# A nanobody against the toxin RelE

The surface this nanobody covers is a largely hydrophobic stretch of the addiction module toxin RelE from Verrucomicrobiota, where a β-strand lies between helices. All binding outcomes described here are predictions, drawn from computer models of the complex and not from experiment.

Target sequence: MPLFTELITGLVDDTAYAEFQKELLRNPKKGNVIPHSGGLRKIRMRLPGRGKSGGARVIYLHLEERVIIVFFYVYTKAKSEDLSPDQLKRLRAAAAVIKQEFKL

Starting nanobody sequence: DVQLQESGGGLVQAGGSLRLSCAASGSLSDAKYVGWWRQAPGKEREFVARIYLKSSPRLADSVKGRFTISIDSAENTLALQMNRLKPEDTAVYYCFAGRFMLYWGQGTQVTVSS

Residues are numbered sequentially along each chain, not by an antibody scheme. At the start, the binder's CDR3 loop hydrogen-bonds backbone to backbone with target Ile69, in the strand running from Val67 to Phe71. The loop also reaches target Gln21 and Leu25 on one helix, while the binder's framework and CDR2 meet another helix bearing Val97, Ile98, Glu101 and Phe102. Each round modifies the best design so far and is judged against it.

Round 1. M101I replaces a CDR3 methionine that lies against target Gln21, Leu25, Ile69 and Phe71. Computed binding goes up, and the replacement is kept. Isoleucine retains Gln21, Leu25 and Phe71, though its contact with Ile69 lapses, as does that of binder Phe100 with Leu25. Added contact cannot explain the gain; a stiffer, β-branched residue may better suit a segment that pairs with a strand.

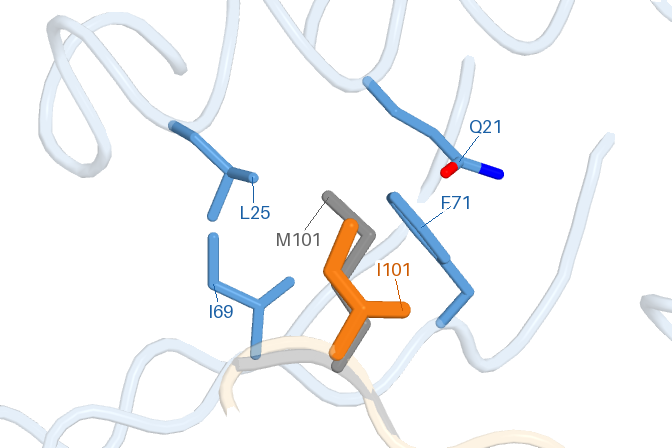
M101I beside target Gln21, Leu25, Ile69 and Phe71, with the old side chain gray, the new one orange and target residues blue. These views use one predicted model apiece and draw its polar contacts as dashes; the text goes by what most predictions agree on, which may be fewer bonds.

Round 2. In CDR1, Y33S replaces a tyrosine resting on target Ile68 and Phe102. Predicted binding is far weaker, and no reliable pose emerges. Serine is probably too small and polar to cover these hydrophobic side chains.

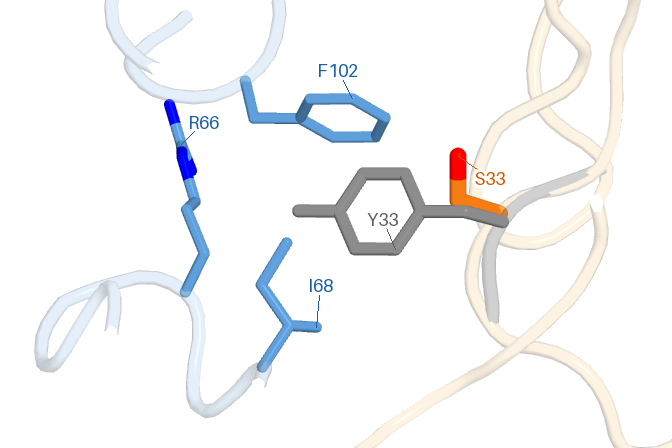
Y33S, overlaid on the earlier pose, with target Arg66, Ile68 and Phe102.

Round 3. K32I/Y103N changes two hydrogen-bonding residues: binder Lys32 in CDR1 bonds to the backbone of target Arg66 and Val67, and Tyr103 in CDR3 to target Gln21. The modelled interface deteriorates sharply, leaving the binder's placement uncertain. Isoleucine has no side-chain donor and asparagine has less reach than tyrosine, so either could be responsible.

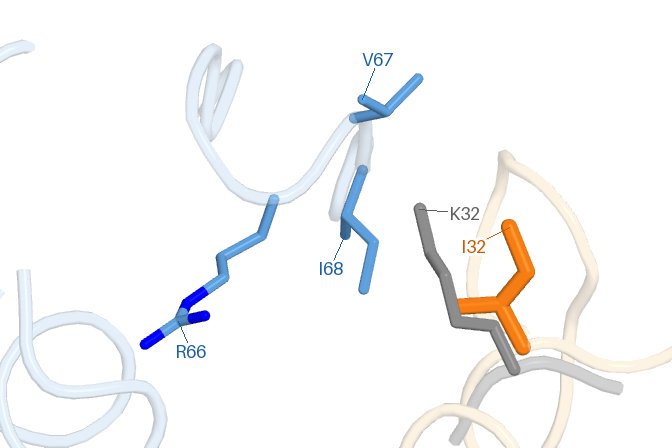
K32I near target Arg66, Val67 and Ile68.

Round 4. Y33D puts aspartate in place of the binder tyrosine that touches target Ile68 and Phe102. This is predicted to impair binding severely, and the complex cannot be modelled with confidence. A short, charged side chain would be costly to bury against such nonpolar partners.

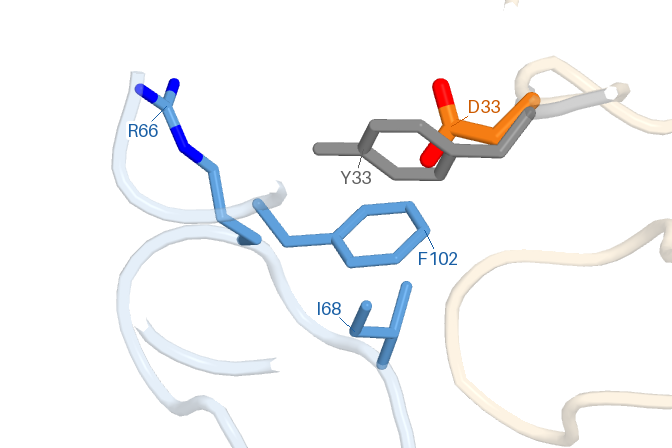
Y33D, overlaid on the earlier pose, with target Arg66, Ile68 and Phe102.

Round 5. F100P alters a CDR3 residue that contacts target Val67 and shares a backbone hydrogen bond with Ile69. Computed binding is essentially unchanged, so phenylalanine stays. Proline preserves both interactions and adds target Leu25, while small gains and losses elsewhere appear to cancel. Since proline has no amide hydrogen, the backbone bond presumably uses its carbonyl, and an aromatic ring seems unnecessary here.

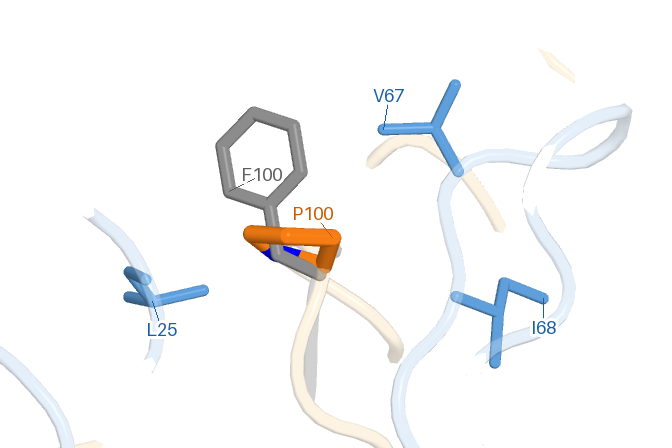
F100P with target Leu25, Val67 and Ile68.

Round 6. R50N replaces the CDR2 arginine that forms a salt bridge with target Glu101 and hydrogen-bonds to its backbone. Predicted binding is weaker. Asparagine only grazes target Phe102. Binder Arg58 takes up a bond to the Glu101 backbone and touches target Lys103, but this apparently does not make up for the lost charge pair.

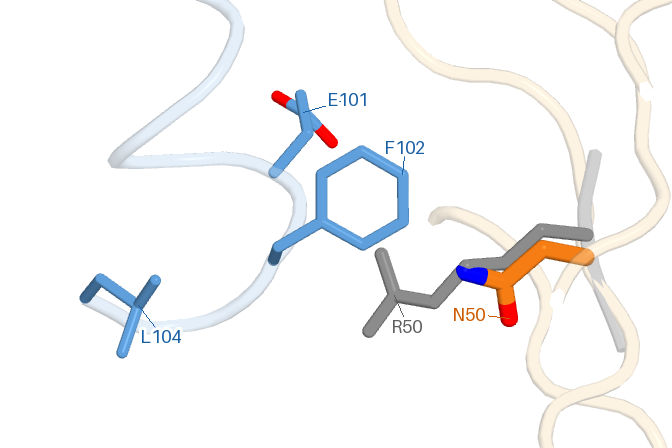
R50N with target Glu101, Phe102 and Leu104.

Round 7. I101L exchanges the binder isoleucine lying on target Gln21, Leu25 and Phe71 for its isomer. Computed binding goes down. Leucine touches the same residues and Ile69 as well, but binder Tyr103 loses its hydrogen bond to Gln21. Moving the branch point away from the backbone may subtly disturb how the loop sits.

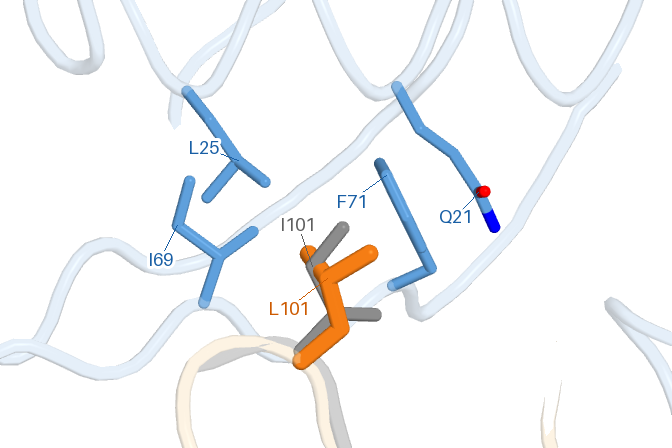
I101L among target Gln21, Leu25, Ile69 and Phe71.

Round 8. K32R/F100V changes the binder lysine bonded to the backbone of target Arg66 and Val67, along with the phenylalanine that touches Val67 and pairs with Ile69. The modelled interface improves, and both replacements are carried forward. Arginine maintains the hydrogen bonds. Valine keeps the backbone pairing and nestles against target Leu25, Val67, Ile68 and Ile69, while binder Trp37 gains contact with target Glu101. A compact, strand-favoring residue may fit more closely, although the credit cannot be divided between the two replacements.

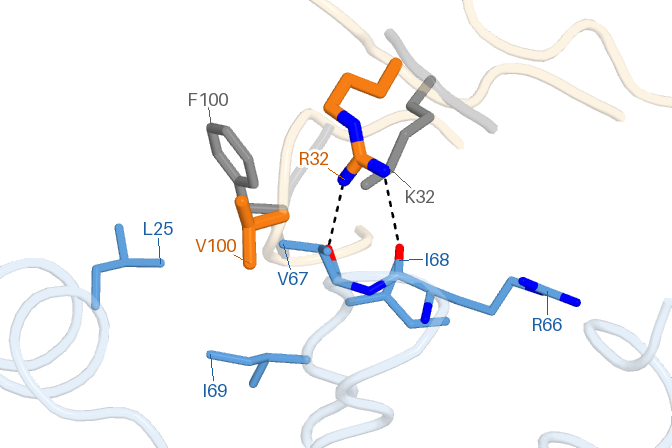
K32R/F100V with target Leu25 and Arg66 to Ile69.

Round 9. At the base of CDR3, F96Q replaces a ring that leans on target Phe102. Predicted binding is stronger, and this becomes the best design so far. Glutamine only brushes target Val70 and Phe102. Binder Arg50 gains contact with target Leu104, but binder Tyr33 and Val100 lose Ile68, and Trp104 loses target Met1. Relief of crowding is possible, but the contacts offer no clear explanation.

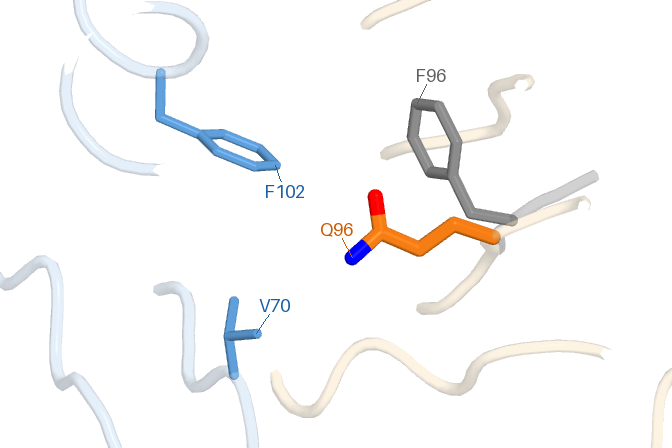
F96Q with target Val70 and Phe102.

Round 10. R50Y replaces the binder arginine that pairs with target Glu101 and now also touches Leu104. Computed binding falls steeply, with no dependable pose. Like asparagine, tyrosine cannot form the salt bridge, and its rigid ring may be harder to accommodate.

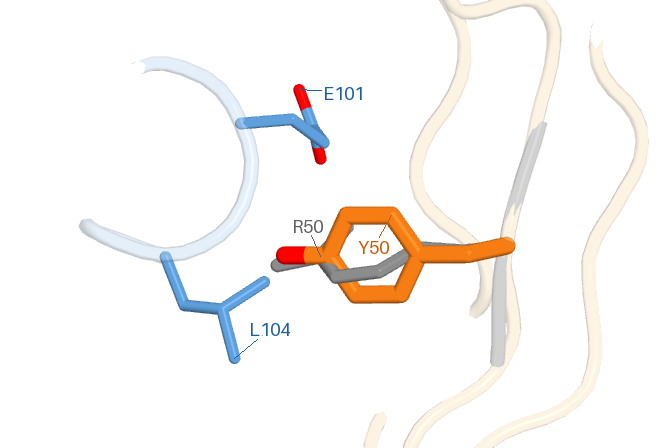
R50Y, overlaid on the earlier pose, with target Glu101 and Leu104.

Round 11. I101K introduces lysine where the binder's isoleucine now meets target Gln21, Leu25, Ile69 and Phe71. Predicted binding is much weaker, and the model no longer places the nanobody convincingly. The likely cause is a positive charge in a mostly hydrophobic site, with no acidic partner among those residues.

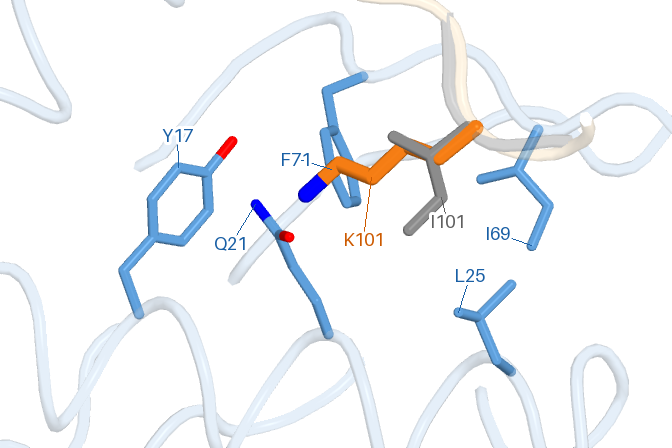
I101K, overlaid on the earlier pose, with target Tyr17, Gln21, Leu25, Ile69 and Phe71.

Round 12. R58N/L102G replaces a CDR2 arginine in marginal contact with target Glu101 and a CDR3 leucine that packs against target Ile68, Val70 and Phe102 while pairing with the Ile69 backbone. The pair is predicted to impair binding greatly, and no trustworthy pose remains. Glycine is the stronger suspect, since it removes the packing and loosens the backbone, but it is not tested alone.

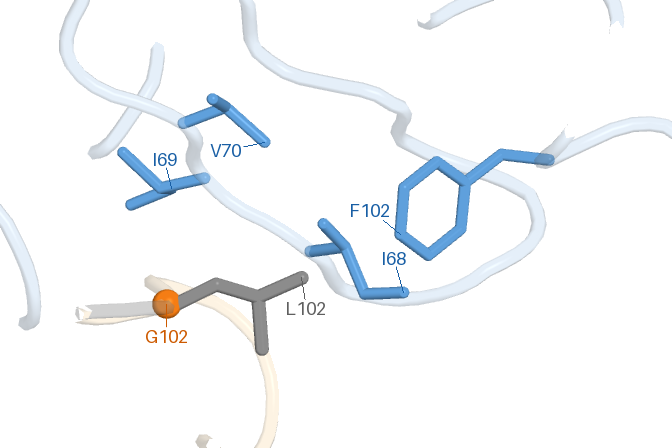
L102G, overlaid on the earlier pose, with target Ile68, Ile69, Val70 and Phe102.

Round 13. Y33W enlarges the CDR1 ring, which at this stage rests on target Phe102. The modelled interface deteriorates badly. The nanobody adopts a different pose, with the tryptophan against target Thr5. The indole is perhaps too bulky for the original site, which suggests that hydrophobicity alone is not enough.

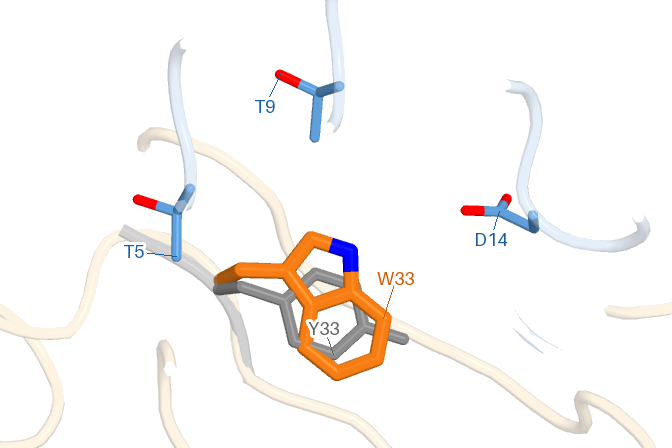
Y33W with target Thr5, Thr9 and Asp14, the old binder overlaid on the new pose.

Round 14. Y33E/Y52V replaces two binder tyrosines, the first touching target Phe102 and the second, in CDR2, target Leu104. Computed binding drops a long way, and the pose is unresolved. Glutamate plausibly meets the same difficulty as aspartate in round 4, though the smaller residue at 52 may contribute.

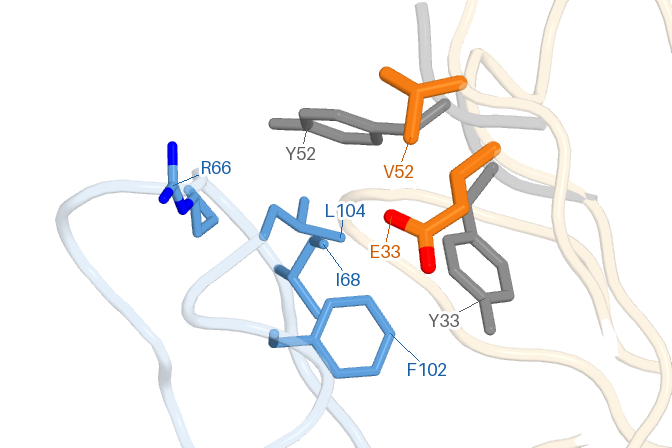
Y33E/Y52V, overlaid on the earlier pose, with target Arg66, Ile68, Phe102 and Leu104.

Round 15. R32D/V100F acts on the binder arginine bonded to the backbone of target Arg66 and Val67, and on the valine that lies against Leu25, Val67 and Ile69. Predicted binding is far weaker, without a credible arrangement of the two proteins. Earlier designs tolerate phenylalanine at 100, so suspicion falls mainly on aspartate, which cannot donate hydrogen bonds to backbone carbonyls and would tend to repel them.

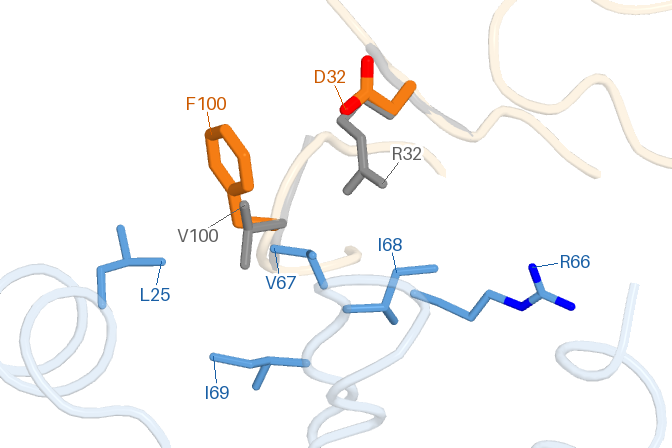
R32D/V100F, overlaid on the earlier pose, with target Leu25 and Arg66 to Ile69.

Round 16. I101L is tried again, now in a design whose isoleucine touches target Gln21, Leu25, Ile69 and Phe71. Computed binding goes down, this time by a wide margin. Leucine holds Ile69 and Phe71 but loses Gln21 and Leu25 on the helix. Together with round 7, this suggests that side-chain shape matters here, and that the cost of a mismatch depends on the surrounding residues.

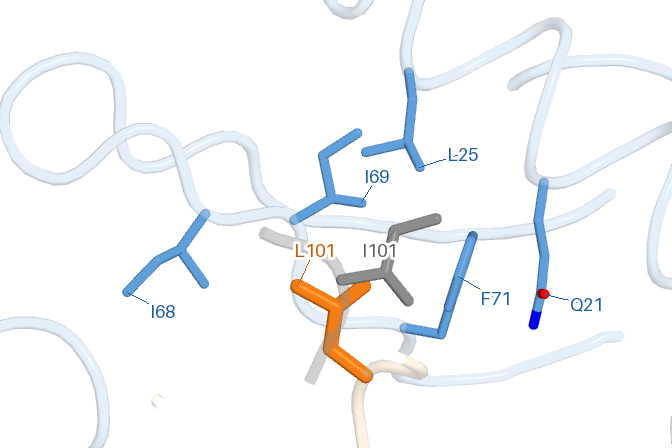
I101L with target Gln21, Leu25, Ile68, Ile69 and Phe71.

Round 17. Y103K replaces a CDR3 tyrosine that, in this design, makes only faint contact with target Tyr17. The change is predicted to impair binding heavily. Lysine finds no lasting partner, and the pose shifts. So faint a contact hardly explains the loss; the ring may support the loop's conformation, or the added charge may be unwelcome.

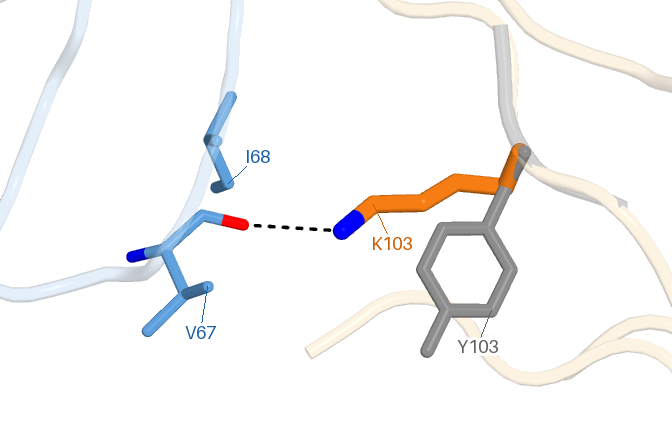
Y103K with target Val67 and Ile68, the old binder overlaid on the new pose.

Round 18. A31F/Y33I changes two CDR1 residues, an alanine with no persistent target contact and the tyrosine on target Phe102. Computed binding goes up, and both replacements are kept. Phe31 makes no steady contact either, and Ile33 only lightly touches target Ile68 and Phe102. Elsewhere, binder Trp37 and Arg50 gain contact with target Phe102 and binder Glu44 with target Val97, while Arg50 leaves Leu104. A medium-sized nonpolar residue at 33 may let the helix settle closer, but an indirect effect of Phe31 cannot be excluded.

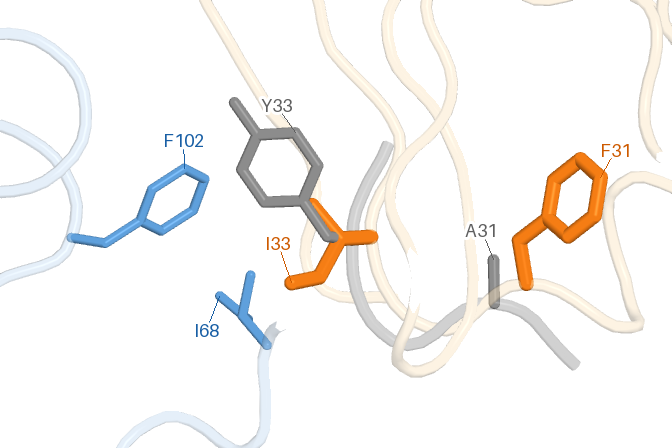
A31F/Y33I with target Ile68 and Phe102.

Round 19. R50Y/L102Y replaces the binder arginine that bridges to target Glu101 and leans on Phe102, together with the leucine that touches Ile68, Val70 and Phe102 and pairs with Ile69. The modelled interface deteriorates drastically, and no pose can be assigned with confidence. R50Y alone has a similar effect in round 10, so little can be concluded about tyrosine at 102.

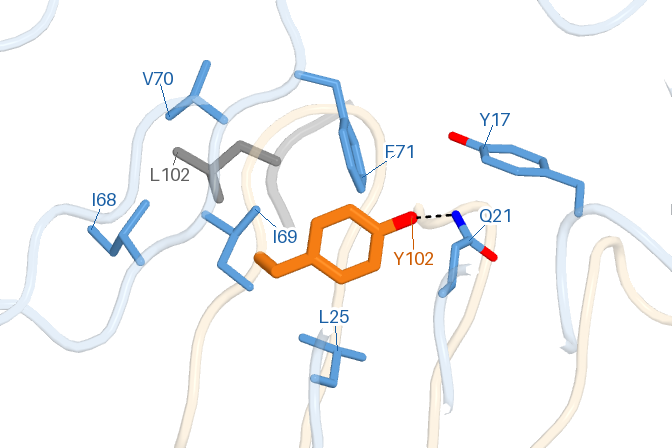
L102Y with target Tyr17, Gln21, Leu25 and Ile68 to Phe71.

The best design overall comes from round 18 and carries A31F/K32R/Y33I/F96Q/F100V/M101I. Its predicted binding is far stronger than that of the starting nanobody, and its interface is modelled with confidence.

Final nanobody sequence: DVQLQESGGGLVQAGGSLRLSCAASGSLSDFRIVGWWRQAPGKEREFVARIYLKSSPRLADSVKGRFTISIDSAENTLALQMNRLKPEDTAVYYCQAGRVILYWGQGTQVTVSS

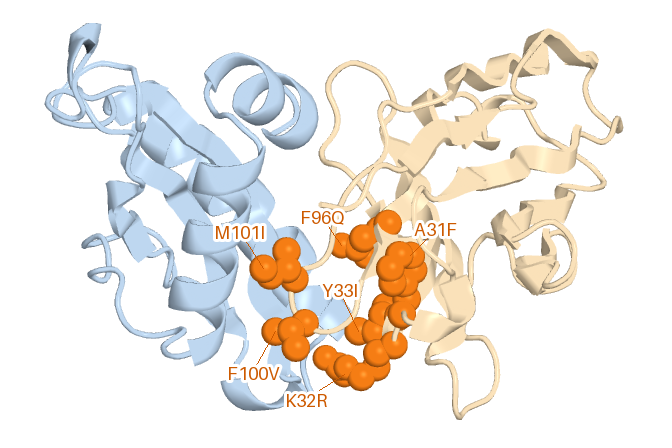
The final complex, with the target pale blue, the binder pale orange and side chains that differ from the start as orange spheres.

Against this target, the predictions favor a binder that pairs its backbone with target Ile69 and sets compact hydrophobic side chains along the strand. Binder Val100, Ile101 and Leu102 do this, together covering target Leu25 and Val67 to Phe71. Isoleucine is preferred to methionine, leucine and lysine at 101, while position 100 is more permissive. Binder Tyr103, which hydrogen-bonds to target Gln21 in the final model, appears worth retaining.

Around this core, the models favor a long, positive hydrogen-bond donor at binder position 32 for the backbone of target Arg66 and Val67, and arginine at 50 for target Glu101, joined in the final model by binder Arg58. Binder Trp37 and Trp104 pack against the helix bearing target Ile98, though neither is varied. Position 33 appears to need a nonpolar surface of moderate size, and glutamine is preferred to phenylalanine at 96. The predictions argue against small polar, acidic or oversized residues at 33, charge at 101 and loss of the salt bridge at 50. Less certainly, because they are tested only alongside other replacements, they disfavor isoleucine or aspartate at 32 and glycine at 102.